Mutations at the interface of a nanobody designed against a DUF2141 protein

Target, a DUF2141 domain-containing protein from Caulobacteraceae (possibly a single domain of it): MLFLAAALLLLTTQAAPADSSVVVTFETGARTGSVMVALYDSEAAYNGGPAVARLAVPADGPVVARFDHLPAGDYAVKAFHDVNGDGRMNANPFGIPIEPYAFSNNAVGNMGPARWAAARFPVSGQTAQTISIR

Starting nanobody: EVQLVESGGGLVQAGGSLGLSCSASGLDFSDYTMGWYRQAPGKQREFVARISKEGLTMYADTVKGRFTISRDNAKNTVYLQMNSLKPEDTAVYYCSSLKNYFIQYWGQGTLVTVSS

The site comprised target strands bearing Lys78, Ala79, Phe80, Tyr101 and Phe103, and loops that included Met89, Pro93 to Pro97 and Asn110 to Pro113. Initially, the binder's CDR1 and CDR2 loops gathered around target Phe94, its framework met target Met111, and CDR3 reached the strands. Numbering is sequential along each chain and follows no antibody scheme. All structures and effects on binding were computed, and none was tested experimentally.

1. Mutating binder serine 52 to threonine and tyrosine 101 to phenylalanine had a strongly beneficial effect on predicted affinity. Thr52 in CDR2 lay against target Phe94, as serine had. Phe101 in CDR3 still touched target Pro97, Tyr101 and Gly112, but lost the tyrosine's other packing and its hydrogen bonds, while binder Tyr37 gained a bond to the target's Asn110 backbone. Neither mutation could be credited alone, and both were carried forward.

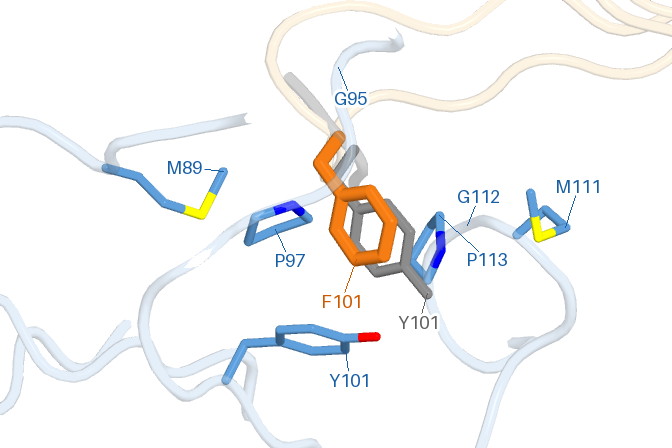
Binder tyrosine 101 (old side chain, gray) to phenylalanine (new, orange), with target Pro97, Tyr101 and Gly112 (blue). In every panel, a dashed line is a polar contact in that particular model; the text follows the consensus of the predictions, so the two can differ.

2. Changing binder phenylalanine 102 to glycine greatly loosened the modeled grip relative to the best design so far. This CDR3 ring had rested against target Lys78, Phe80, Met89, Tyr101 and Phe103. Without it, the nanobody could not be placed reliably, suggesting that the ring served as a hydrophobic anchor.

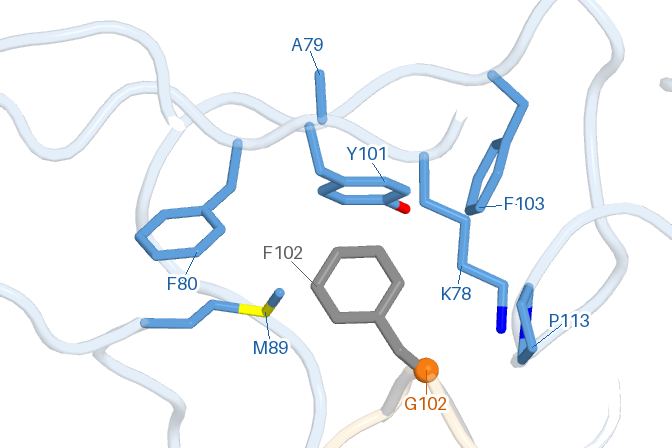
Binder phenylalanine 102 to glycine, with target Lys78, Phe80 and Phe103.

3. With binder phenylalanine 101 mutated to proline, predicted binding was reduced. Proline kept target Pro97 and Tyr101 but exchanged Gly112 for Met89, and binder Met58 left target Phe94. Its short, rigid ring may have spanned this surface poorly, and Phe101 was retained.

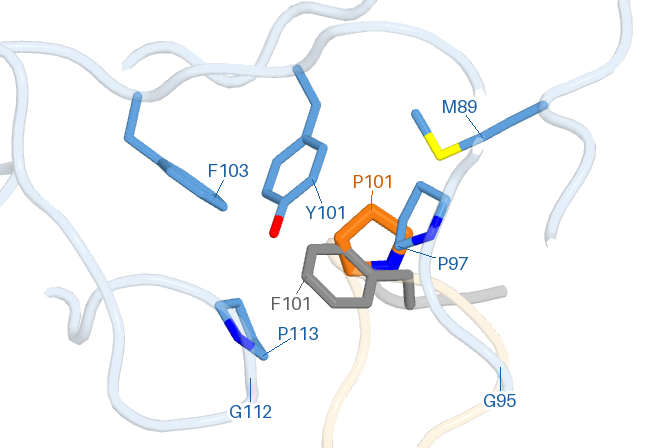
Binder phenylalanine 101 to proline, with target Met89, Pro97 and Gly112.

4. The computed effect of binder threonine 33 to isoleucine on affinity was beneficial. The CDR1 threonine had no stable contact by this stage, whereas isoleucine met target Phe94, whose ring plausibly favored a wholly nonpolar neighbor. Binder Arg50 also gained a hydrogen bond to that residue's backbone. This became the best design so far.

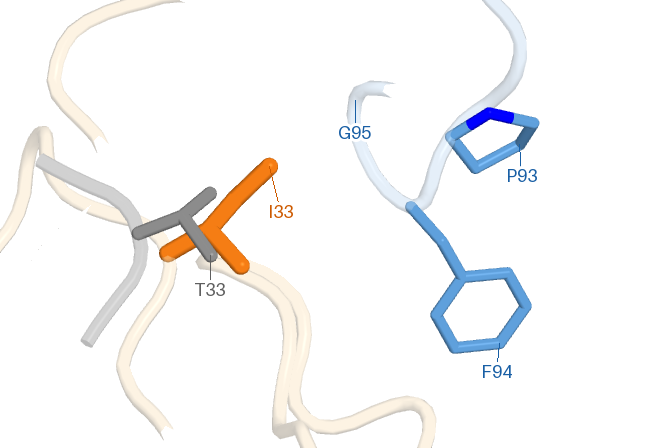
Binder threonine 33 to isoleucine, with target Phe94.

5. When binder arginine 50 was mutated to proline, the predicted grip loosened sharply. The CDR2 arginine had lain against target Phe94 and Met111 and hydrogen-bonded to both backbones. Proline, which cannot donate such bonds, kept only the Phe94 packing and may also have strained the binder's backbone.

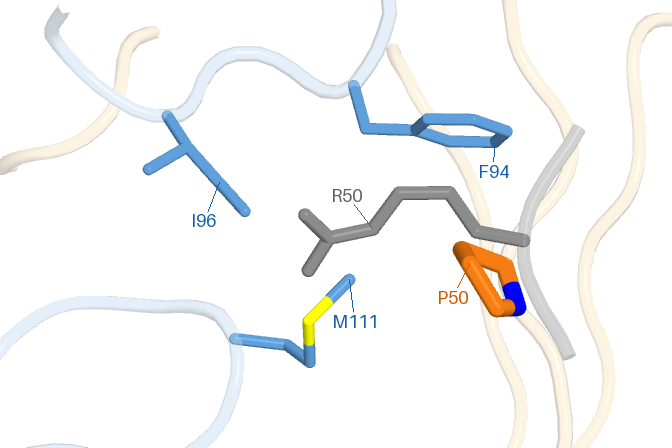
Binder arginine 50 to proline, with target Phe94 and Met111.

6. With binder arginine 50 changed to leucine, binding was expected to be reduced. Leucine only grazed target Phe94 and Met111 and formed neither hydrogen bond. It apparently lacked both the reach and the polar tip of arginine, which stayed in place.

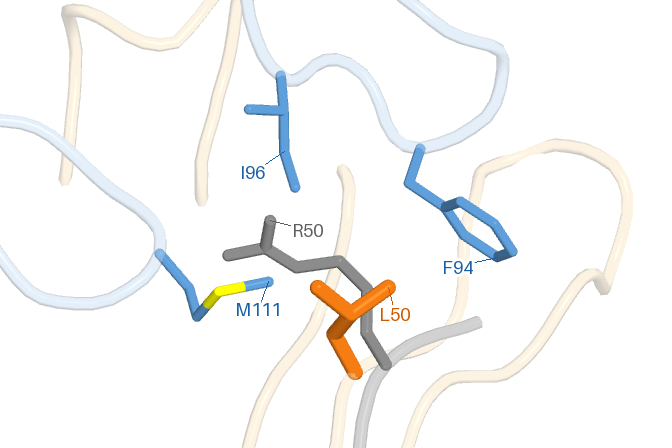
Binder arginine 50 to leucine, with target Phe94 and Met111.

7. Mutating binder phenylalanine 101 to isoleucine benefited modeled affinity. Isoleucine gave up target Ile96 and Phe103, kept Pro97, Tyr101 and Gly112, and added Met89. Unlike proline, it reached Met89 without surrendering Gly112, perhaps reflecting a better fit for a branched aliphatic chain. The mutation was carried forward.

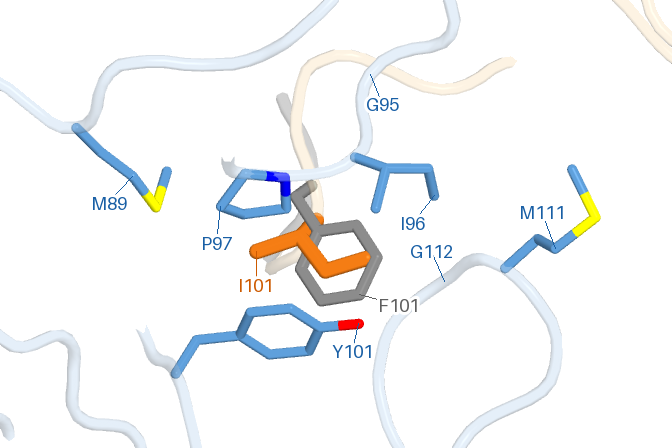
Binder phenylalanine 101 to isoleucine, with target Met89, Pro97 and Gly112.

8. The computed grip of the binder phenylalanine 102 to glutamate variant was far looser. Glutamate preserved the backbone hydrogen bond to target Lys78 and packing with Lys78 and Met89, but lost Ala79, Phe80, Tyr101 and Phe103. A carboxylate probably suited this aromatic patch poorly, despite the nearby lysine.

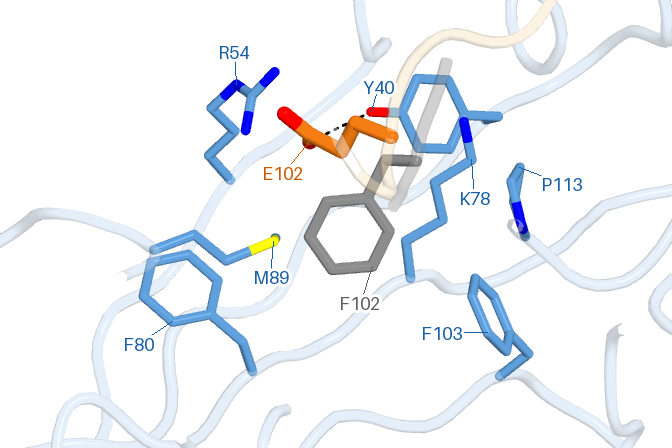
Binder phenylalanine 102 to glutamate, with target Lys78, Phe80 and Met89.

9. With binder isoleucine 101 mutated to threonine and tyrosine 105 to phenylalanine, predicted binding was greatly reduced. Thr101 bonded to the target's Gly95 backbone but lost target Tyr101 and Gly112. Position 105, also in CDR3, only brushed the target before and after. Lost nonpolar packing at 101 seemed the likelier cause, although the mutations were not separated. Neither was kept.

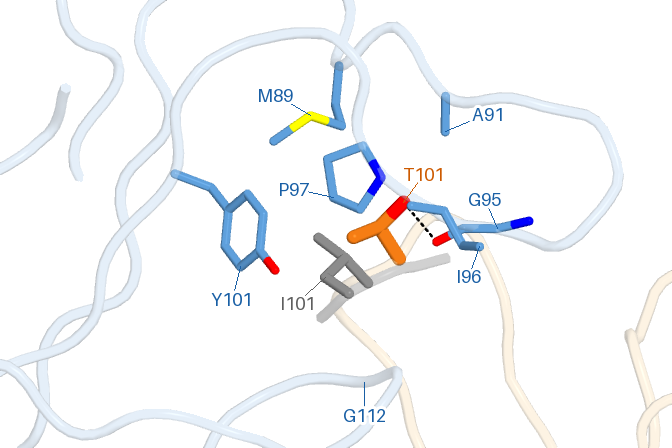
Binder isoleucine 101 to threonine, with target Gly95, Tyr101 and Gly112.

10. The expected effect of binder arginine 50 to tryptophan on affinity was severely detrimental. Tryptophan covered target Phe94 and Met111 and additionally reached Ile96, yet both backbone hydrogen bonds disappeared. Added bulk apparently could not compensate for them.

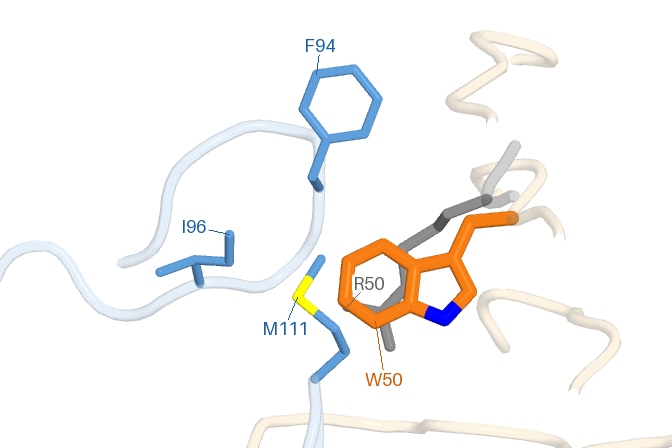
Binder arginine 50 to tryptophan, with target Phe94, Ile96 and Met111.

11. Mutating binder phenylalanine 102 to arginine greatly slackened the modeled grip. Like glutamate, arginine held on to target Lys78 and Met89 but lost the aromatic contacts. It also brought a positive charge near target Arg54, possibly adding repulsion.

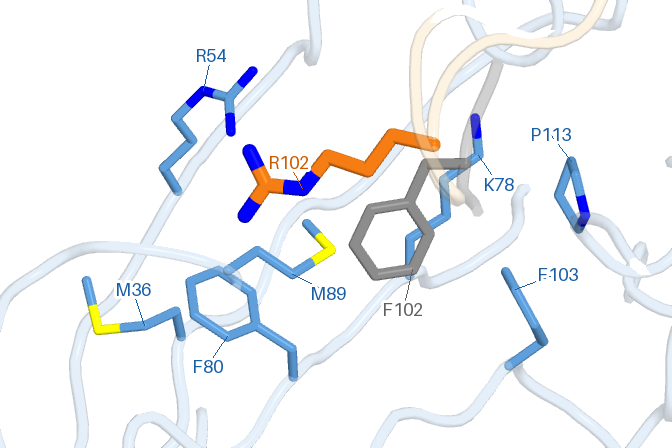
Binder phenylalanine 102 to arginine, with target Arg54, Lys78 and Phe80.

12. With binder asparagine 100 changed to methionine and isoleucine 101 to tryptophan, computed binding fell steeply. Both CDR3 residues had touched target Met89; now Met100 scarcely reached it, and Trp101 traded it for Gly95, Ile96 and Met111. Binder Ile33 and Arg50 lost their hold on target Phe94. The large indole may have displaced the interface, but its role was not isolated, and neither mutation was retained.

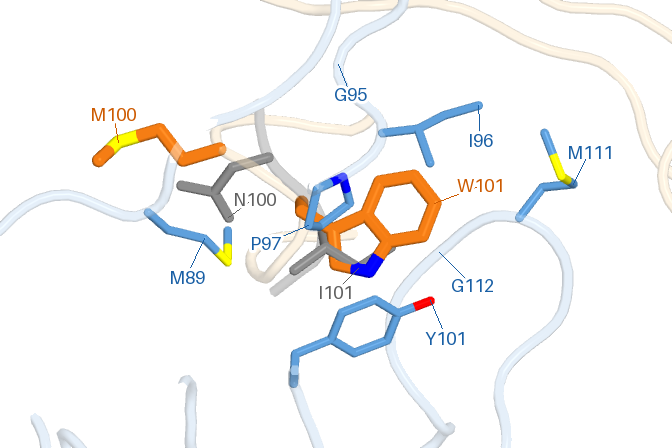
Binder asparagine 100 to methionine and isoleucine 101 to tryptophan, with target Met89, Pro97 and Met111.

13. Changing binder glutamine 104 to valine was highly detrimental to predicted affinity. Either CDR3 side chain touched target Pro113. Among several shifts elsewhere, binder Phe102 lost target Tyr101, but the contacts did not clearly explain so large an effect.

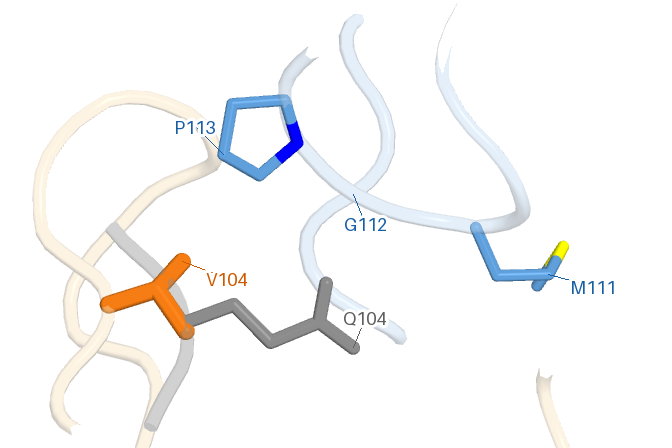
Binder glutamine 104 to valine, with target Pro113.

14. After mutation of binder isoleucine 33 to tyrosine and methionine 58 to leucine, the modeled grip neither tightened nor loosened appreciably. Both positions stayed on target Phe94; Tyr33 added target Gly95, while Leu58 in CDR2 lost target Met111. The mutations may have been neutral or offset each other, and the best design so far was unchanged.

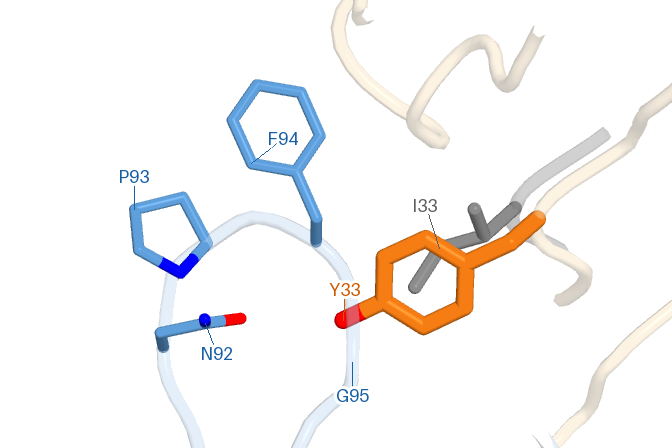
Binder isoleucine 33 to tyrosine, with target Phe94 and Gly95.

15. With binder threonine 52 mutated to leucine, binding was predicted to be much reduced. Leucine still met target Pro93 and Phe94, but binder Ile33 and Arg50 lost their packing against Phe94. The larger side chain may have crowded its neighbors off the ring.

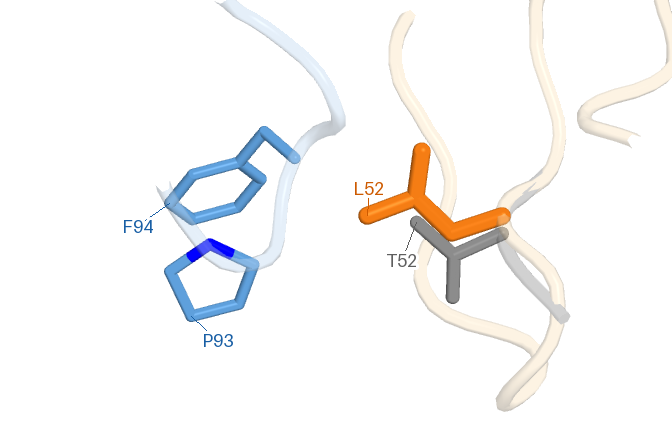
Binder threonine 52 to leucine, with target Pro93 and Phe94.

The best design overall was variant 7, predicted to bind far better than the starting nanobody. It carried threonine 33 to isoleucine, serine 52 to threonine and tyrosine 101 to isoleucine.

Final sequence: EVQLVESGGGLVQAGGSLGLSCSASGLDFSDYIMGWYRQAPGKQREFVARITKEGLTMYADTVKGRFTISRDNAKNTVYLQMNSLKPEDTAVYYCSSLKNIFIQYWGQGTLVTVSS

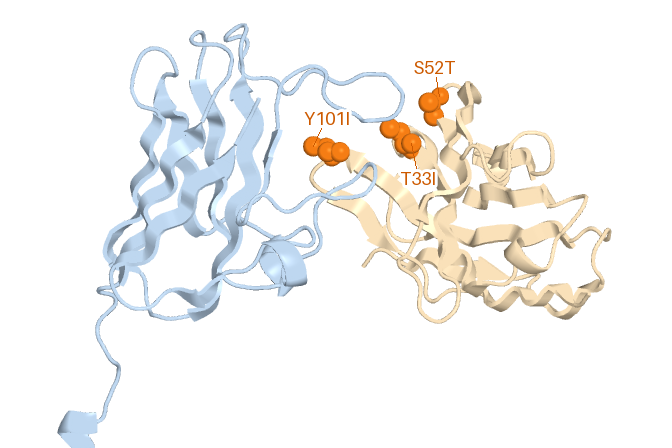
The final complex, with the target pale blue, the binder pale orange and side chains that differ from the start as orange spheres.

Against the target's strands, the predictions favored phenylalanine at binder position 102 over glycine or either charge tried. Beside it, position 101 did best with a medium-sized nonpolar chain: isoleucine surpassed phenylalanine and proline, while threonine and tryptophan appeared only in much poorer double variants. Around target Phe94, the models favored hydrophobic isoleucine at binder position 33, compact threonine over leucine at 52, and arginine at 50, the only residue tried there that bonded to the target's Phe94 and Met111 backbones. Glutamine was preferred to valine at binder position 104. Overall, the predictions favored close nonpolar packing supported by arginine's hydrogen bonds, and disfavored placing charge on the aromatic patch or bulk that displaced neighboring side chains from target Phe94.